# Designing a minibinder against a Yersinia FaeA-like protein

The target is a FaeA-like family protein from Yersinia.

Target sequence: MKPKDQRKEEVMGILEEHCHALKEQFNESPPPVINWPKTRELADKAQLDIYTARLVLMKLVDENRVKMSETKVMNSLRWFIAYPTEK

Starting binder sequence: SEEAAVRKALRQLRDTIEEMLPMIRERATPETVEPEREAQRIRREIIRLQRIAARGGAVGDLQRAIADLHRRMADVGRRSFEIMEAQKRAQQ

The predicted pose of the binder on its target:
């Protein structure tokens, strides 16, 4: 497996874990955008610098696996898993 | 259009460098002085290129500058990450 594909799946797994916990905490799906993970939080858990984490997350967005907030919320873009029926 | 793609790419680079700078500053040490200065130079260059793109600058030149910025940002990201990892080991 190529290192960049491995990083992508690691970030996806970390995000899924965060999103699962948030879904259990909130009655709405998706939870409020203010509660979605920040880029920095995902990068720290994945042991990646911010630049690399952003590239991986954007690739996941292009694959329709991850959703990016439309604007920065509290000075950071926010990330959440994409629902299976979203295009 | 290629012009719209260039403007979008510059916005994404700017969002990225603006997330990187606070992280570098939060953990500032003597070793992060140069990565921070380079990040600030990168941010200024992105803003300069955004002005050129808004005035209809040559797409080929802008695309080449964007590729160079990606390389420079990857380097800053790697250098700052290595410094932070070294700090974590020193605190053990």
């Amino acid at each position: 497996m190529k290192p960049k594909d491995q990083r992508k799946e690691e970030v996806m797994g970390i995000l899924e874990e965060h999103c699962h916990a948030l879904k259990e905490q909130f009655n709405e799906s998706p939870p409020p955008v203010i509660n979605w993970p920040k880029t920095r939080e995902l990068a720290d858990k994945a042991q990646l610098d911010i630049y690399t984490a952003r590239l991986v997350l954007m690739k996941l967005v292009d694959e329709n696996r991850v959703k990016m907030s439309e604007t920065k919320v509290m000075n950071s873009l926010r990330w959440f898993i994409a629902y299976p029926t979203e295009k | 259009s290629e012009e719209a793609a260039v403007r979008k790419a510059l916005r994404q680079l700017r969002d990225t460098i603006e997330e990187m700078l606070p992280m570098i500053r939060e953990r500032a040490t003597p070793e992060t002085v140069e990565p921070e200065r380079e990040a600030q130079r990168i941010r200024r260059e992105i803003i300069r290129l955004q002005r050129i793109a808004a005035r209809g600058g040559a797409v080929g030149d802008l695309q080449r500058a964007i590729a160079d910025l990606h390389r420079r940002m990857a380097d800053v990201g790697r250098r700052s990450f290595e410094i932070m990892e070294a700090q974590k080991r020193a605190q053990q």

All structures and binding effects described here are computed predictions, not laboratory measurements.

## Trial 1: Met23Arg/His70Asn

Binder Met23, in helix 1, rests against target Ile50, and binder His70, in helix 3, hydrogen-bonds to target Tyr51. What happens when they become arginine and asparagine?

Prediction: The calculation strongly disfavors the pair and finds no reliable binding arrangement. Lost nonpolar packing or a lost hydrogen bond could be responsible. The starting design is kept.

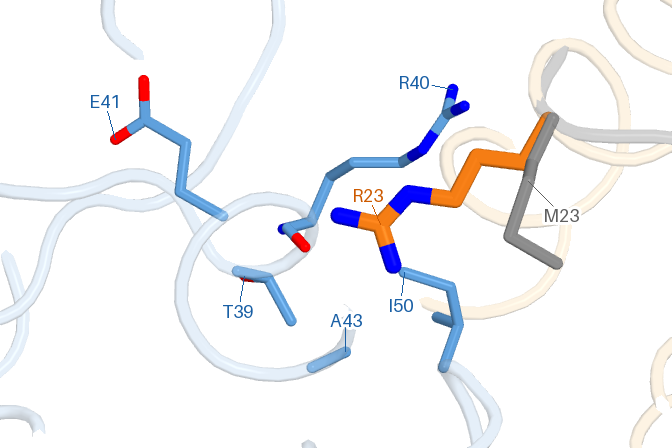
Binder Met23Arg near target Arg40 and Ile50, with the old side chain gray, the new one orange and target residues blue. The close-ups each come from a single predicted structure, whose polar contacts are dashed; a bond that most other predictions lack is treated as absent in the text.

## Trial 2: Thr16Val/Glu19Phe

In helix 1, binder Thr16 lies against target Tyr51 and Arg54. Binder Glu19 forms a salt bridge with target Arg54 and hydrogen bonds with Thr39 and the Leu77 backbone. How do nonpolar replacements fare?

Prediction: They are predicted to weaken binding greatly, leaving the binder's placement uncertain. Phenylalanine cannot reproduce glutamate's polar bonds, a plausible cause, though valine may contribute.

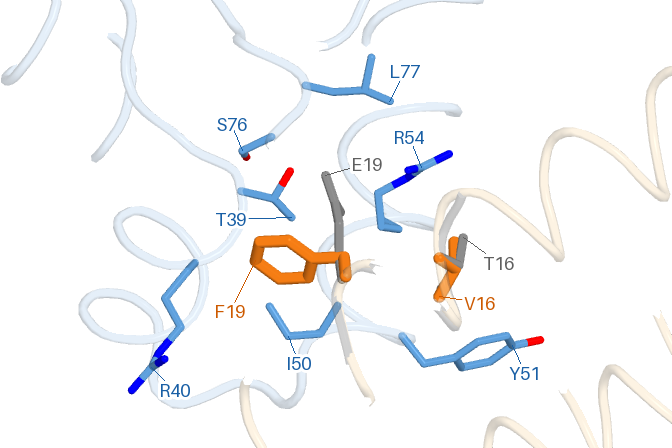
Binder Thr16Val/Glu19Phe with target Thr39, Tyr51, Arg54 and Leu77.

## Trial 3: Thr16Gln/Glu26Asp

Binder Thr16 touches target Tyr51 and Arg54, while binder Glu26, farther along helix 1, pairs with target Arg40. What if the first is lengthened and the second shortened?

Prediction: The combination is predicted to be deleterious. The binder docks differently, with its Gln16 grazing target Asp49 and Thr52 and its Asp26 pairing with target Lys4 and Lys59. The altered lengths may fit the original site less well.

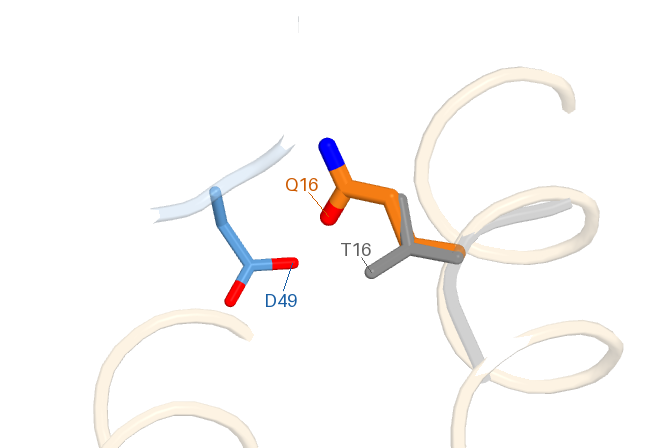
Binder Thr16Gln with target Asp49.

## Trial 4: Met23Thr

Binder Met23 leans on target Ile50. What does a smaller, polar threonine do here?

Prediction: It is predicted to strengthen binding and is carried forward. Binder Thr23 sits against target Arg40 and hydrogen-bonds to it. A short, neutral side chain probably suits this positive neighbor, which might have repelled the arginine of trial 1.

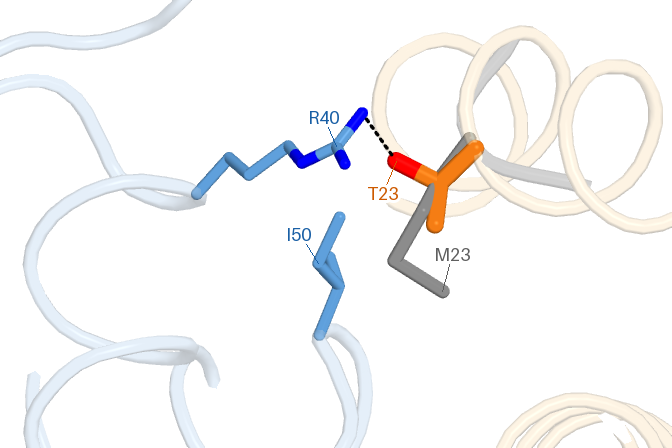
Binder Met23Thr with target Arg40 and Ile50.

## Trial 5: Ile47Glu

Binder Ile47, in helix 2, has no lasting contact with the target. Does a negative charge here matter?

Prediction: The change is predicted to be roughly neutral and is not kept. Glutamate also stays clear of the target, which likely explains the result.

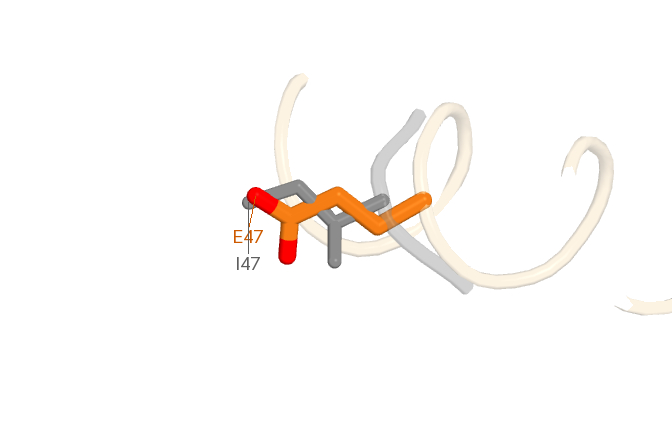
Binder Ile47Glu, with no target residue near enough to show.

## Trial 6: Met73Arg

Binder Met73, in helix 3, lies against target Tyr51. How does arginine compare?

Prediction: Arginine is strongly disfavored by the calculation, and no dependable complex emerges. The aromatic ring probably needs a nonpolar partner here, since burying a charge is costly.

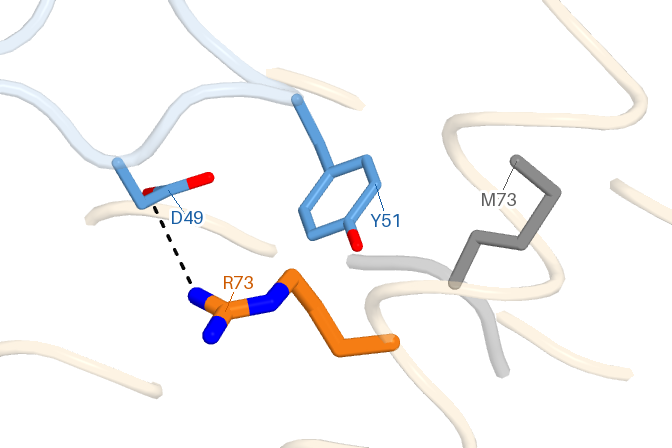
Binder Met73Arg with target Asp49 and Tyr51.

## Trial 7: Ala74Val

The neighboring binder residue, Ala74, also touches target Tyr51. What follows from enlarging it to valine?

Prediction: Binding is predicted to weaken sharply, and the binder cannot be placed with confidence. The space beside the ring may accommodate little more than alanine's methyl group.

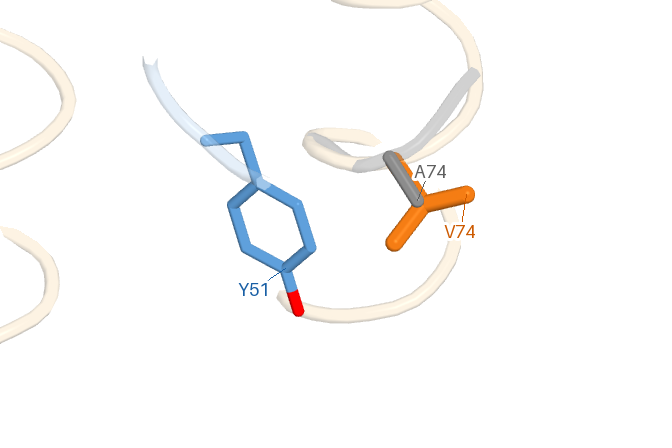
Binder Ala74Val with target Tyr51.

## Trial 8: Pro22Asp

Binder Pro22 sits in helix 1 without consistently touching the target. What is the effect of aspartate?

Prediction: The calculation favors it, and it joins Met23Thr in the best design so far. Binder Asp22 hydrogen-bonds to target Asn75. Binder Arg27 gains a salt bridge to target Asp44 while approaching the like-charged Arg40, and binder Glu19 loses its packing against target Ser76. The new bonds may account for the gain, and removing proline may also regularize the helix.

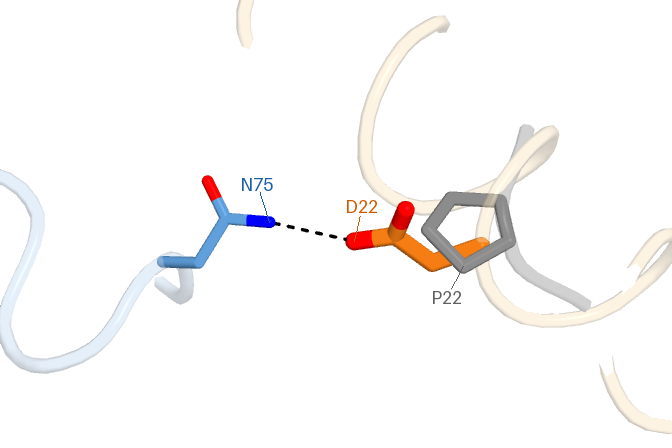
Binder Pro22Asp with target Asn75.

## Trial 9: Gln12Asn/Glu34Asp

Binder Gln12, in helix 1, brushes target Arg54 and Met58, whereas binder Glu34, in helix 2, makes no stable target contact. What if each is shortened by one carbon?

Prediction: Together they are predicted to be highly deleterious, with no well-defined complex. The sparse original contacts do not explain this, and neither change can be singled out.

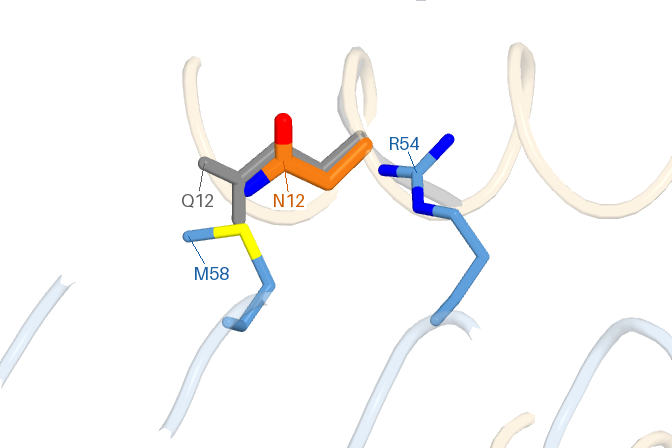
Binder Gln12Asn with target Arg54 and Met58.

## Trial 10: Gln63Arg

Binder Gln63, in helix 3, has no regular partner on the target. How does arginine fare?

Prediction: It is heavily disfavored by the calculation, and the binding arrangement becomes uncertain. The contacts offer no explanation.

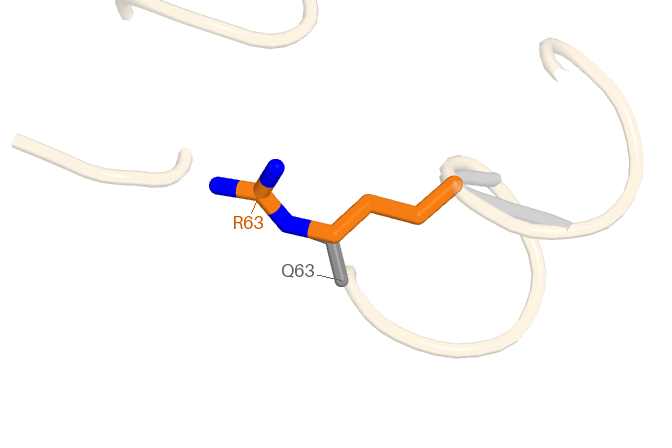
Binder Gln63Arg, with no target residue close enough to appear.

## Trial 11: Asp15Glu/Gly77Val

Binder Asp15, in helix 1, sits against target Lys72 and Leu77 and forms a salt bridge with the lysine. Binder Gly77, in helix 3, skims target Asp49. What happens when both grow?

Prediction: The pair is predicted to weaken binding severely, with no reliable placement. Glutamate could misalign the salt bridge, or valine could crowd the target.

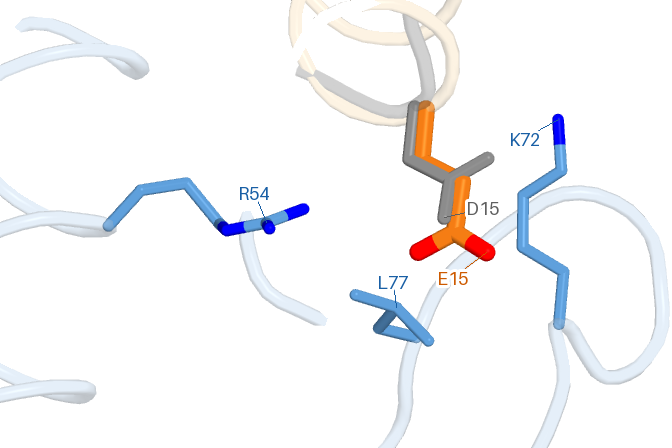
Binder Asp15Glu with target Arg54, Lys72 and Leu77.

## Trial 12: Arg78Leu

Binder Arg78, in helix 3, lightly touches target Asp49. What does leucine do in its place?

Prediction: Leucine is predicted to be deleterious. It makes only glancing contact with target Met1 and Asp49, so a loose attraction to the aspartate may be lost with little packing in return.

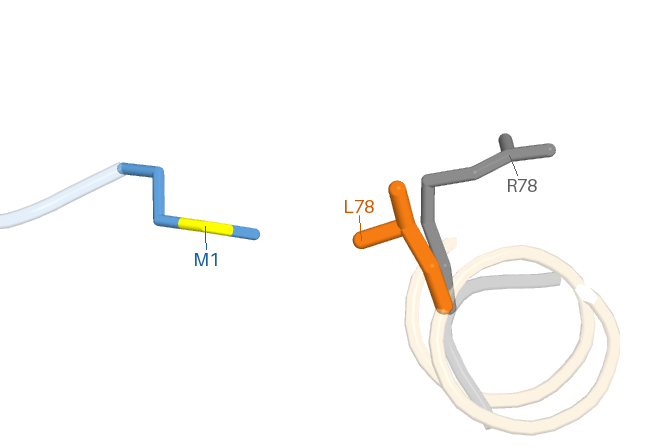
Binder Arg78Leu with target Met1.

## Trial 13: Glu19Arg

Binder Glu19 now hydrogen-bonds to target Thr39, Ser76 and the Leu77 backbone, and pairs with Arg54. What does reversing its charge do?

Prediction: The reversal is strongly disfavored by the calculation, which yields no convincing complex. Arginine cannot replace glutamate as a hydrogen-bond acceptor and probably repels target Arg54.

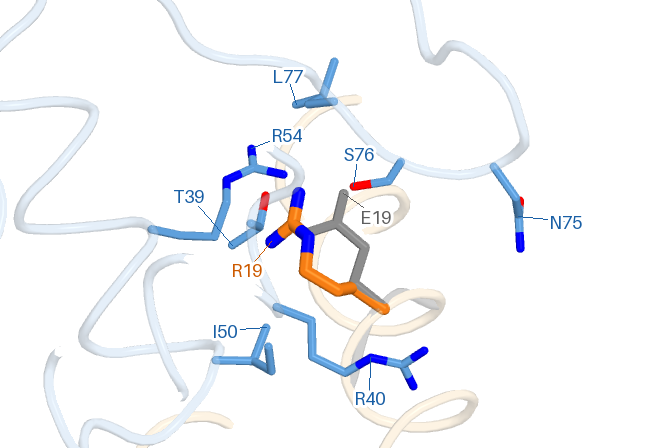
Binder Glu19Arg with target Thr39, Arg54, Ser76 and Leu77.

## Trial 14: Asp15Asn

Binder Asp15 pairs with target Lys72 and touches Leu77. How does asparagine, similar in size but uncharged, compare?

Prediction: It is predicted to weaken binding greatly. The binder shifts, and its Asn15 holds no lasting target contact. Hydrogen bonds from binder Asp22 to target Asn75 and from binder His70 to target Tyr51 also disappear. The charge appears to help position the binder.

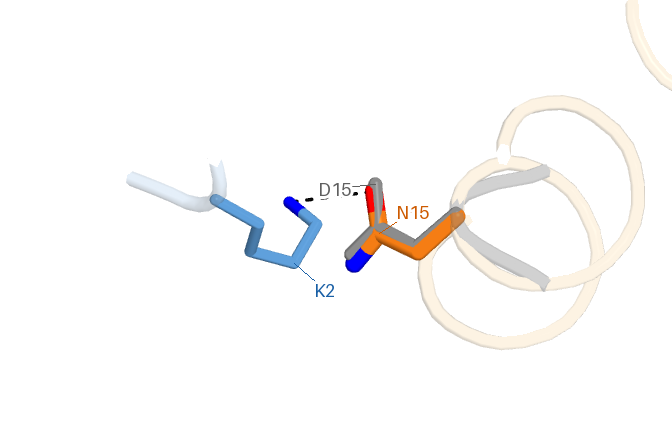
Binder Asp15Asn with target Lys2.

## Trial 15: Ala74Leu

Binder Ala74 contacts target Tyr51. What happens with leucine, which branches farther from the backbone than valine?

Prediction: This too is predicted to be highly deleterious. Leucine still lies against the ring, so lost contact is not the explanation. Both results suggest that extra bulk spoils a close fit.

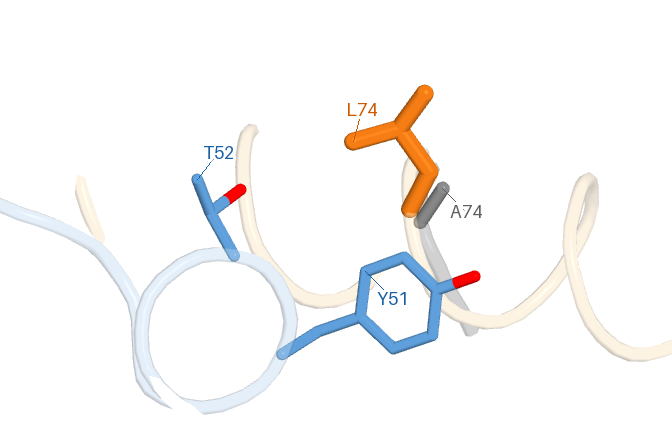
Binder Ala74Leu with target Tyr51 and Thr52.

## Trial 16: Thr16Met/Glu19Asp

Binder Thr16 rests on target Tyr51 and Arg54, now hydrogen-bonding to the latter. Binder Glu19 bonds with target Thr39, Arg54, Ser76 and Leu77. How do methionine and a shorter acid fare?

Prediction: The calculation strongly disfavors them. Binder Met16 packs against target Tyr51, Arg54 and Leu55 without the hydrogen bond. Binder Asp19 keeps the salt bridge to target Arg54 and touches Ile50, but lacks glutamate's hydrogen bonds. Charge and packing apparently cannot make up for those bonds, though each change's share is unknown.

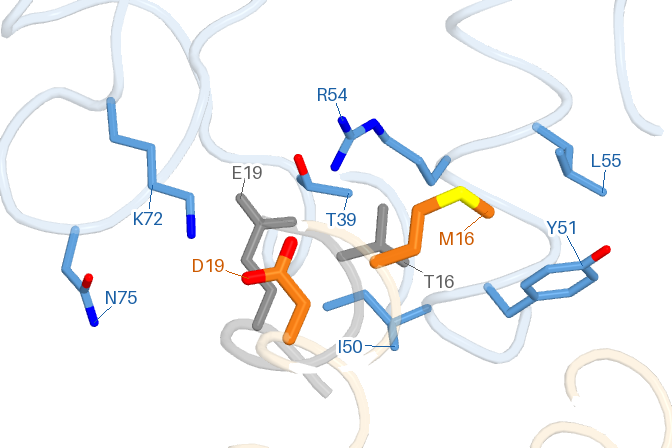
Binder Thr16Met/Glu19Asp with target Thr39, Ile50, Tyr51, Arg54 and Leu55.

## Trial 17: Glu19Leu/Glu26Arg

Binder Glu19 holds its polar network around target Arg54, and binder Glu26 pairs with target Arg40. What if one becomes nonpolar and the other positive?

Prediction: Binding is predicted to weaken sharply. The binder docks elsewhere, its Leu19 against target Lys4, Arg7, Lys8 and Val56 and its Arg26 paired with target Asp62. Losing both acids probably undoes the match to the original site's arginines.

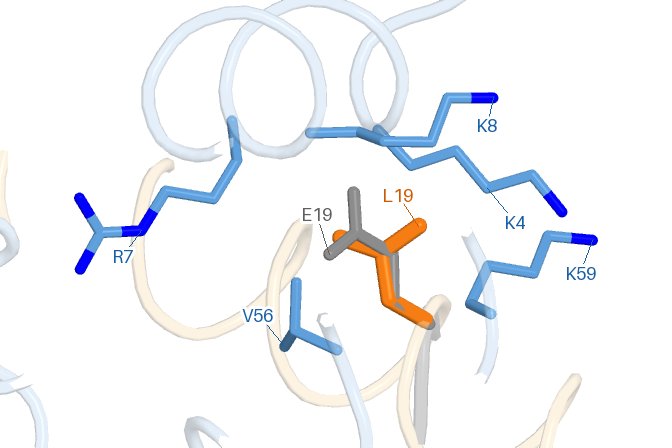
Binder Glu19Leu with target Lys4, Arg7, Lys8 and Val56.

## Trial 18: Gln12Asn/Arg25Gln

Binder Gln12 grazes target Arg54 and Met58, while binder Arg25, also in helix 1, has no persistent target contact. How do asparagine and glutamine fare here?

Prediction: The pair is predicted to be beneficial, and both changes are kept. Binder Asn12 forms a backbone hydrogen bond with target Arg54, while binder Gln25 finds no steady partner. The new bond or the reduced positive charge could help. The contrast with trial 9 casts suspicion on Glu34Asp, although none of these changes is tested alone.

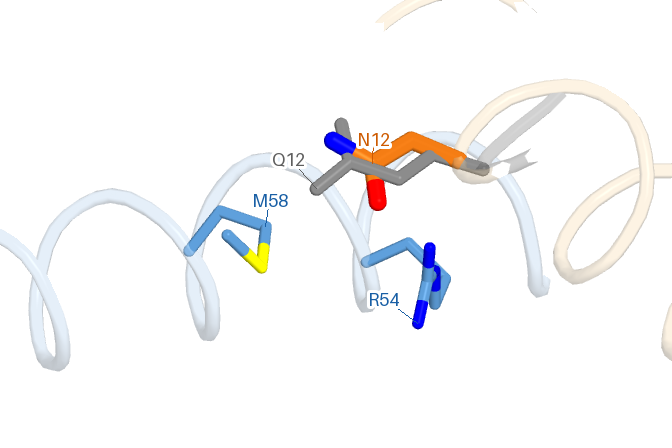
Binder Gln12Asn with target Arg54 and Met58.

## Trial 19: Arg27Gln

Binder Arg27, in helix 1, lies against the like-charged target Arg40 and forms a salt bridge with target Asp44. What does neutral glutamine do?

Prediction: Glutamine is disfavored by the calculation. It only brushes target Arg40, and losing the salt bridge and packing seems to outweigh any relief from repulsion.

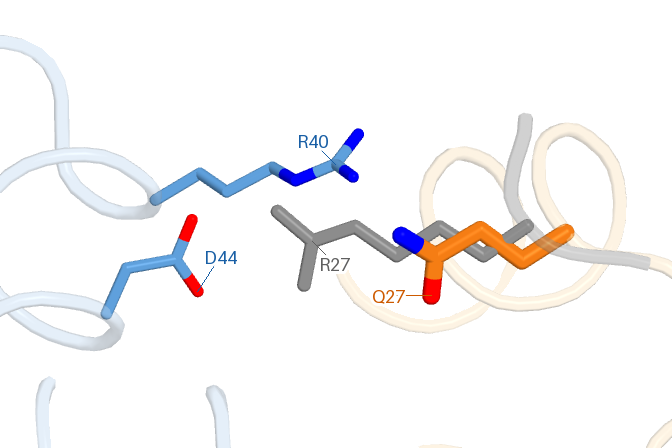
Binder Arg27Gln with target Arg40 and Asp44.

## The resulting design

The best design overall carries Gln12Asn/Pro22Asp/Met23Thr/Arg25Gln. The calculation strongly favors it over the start and models its interface with confidence.

Final binder sequence: SEEAAVRKALRNLRDTIEEMLDTIQERATPETVEPEREAQRIRREIIRLQRIAARGGAVGDLQRAIADLHRRMADVGRRSFEIMEAQKRAQQ

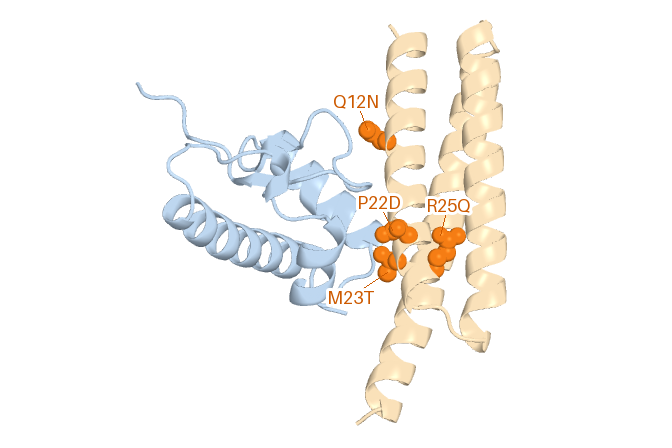
The whole final complex, with the target pale blue, the binder pale orange and side chains that differ from the start as orange spheres.

## What this target wants from a binder

The predictions favor an acidic, hydrogen-bonding face on binder helix 1. Position 19 calls for glutamate, which reaches target Thr39, Ser76 and the Leu77 backbone, and position 15 for aspartate beside target Lys72 and Leu77. Every variant altering either is strongly disfavored, although their earlier salt bridges are absent from the final model. There, binder Glu18 pairs with target Lys72, and binder Asp22 and Glu26 pair with target Arg40, the aspartate also bonding to target Asn75. Small polar residues suit binder positions 16 and 23, beside target Arg54 and Arg40, and arginine at binder position 27 reaches target Asp44.

The favored designs also surround target Tyr51 with binder Thr16, nonpolar Met20 and Met73, hydrogen-bonding His70 and small Ala74. Binder Phe81, never varied, covers the target loop from Gln47 to Asp49.

The predictions argue against removing the acids at binder positions 15 and 19, placing arginine at 63 or 73, adding bulk at 74, or giving up the arginines at 27 and 78.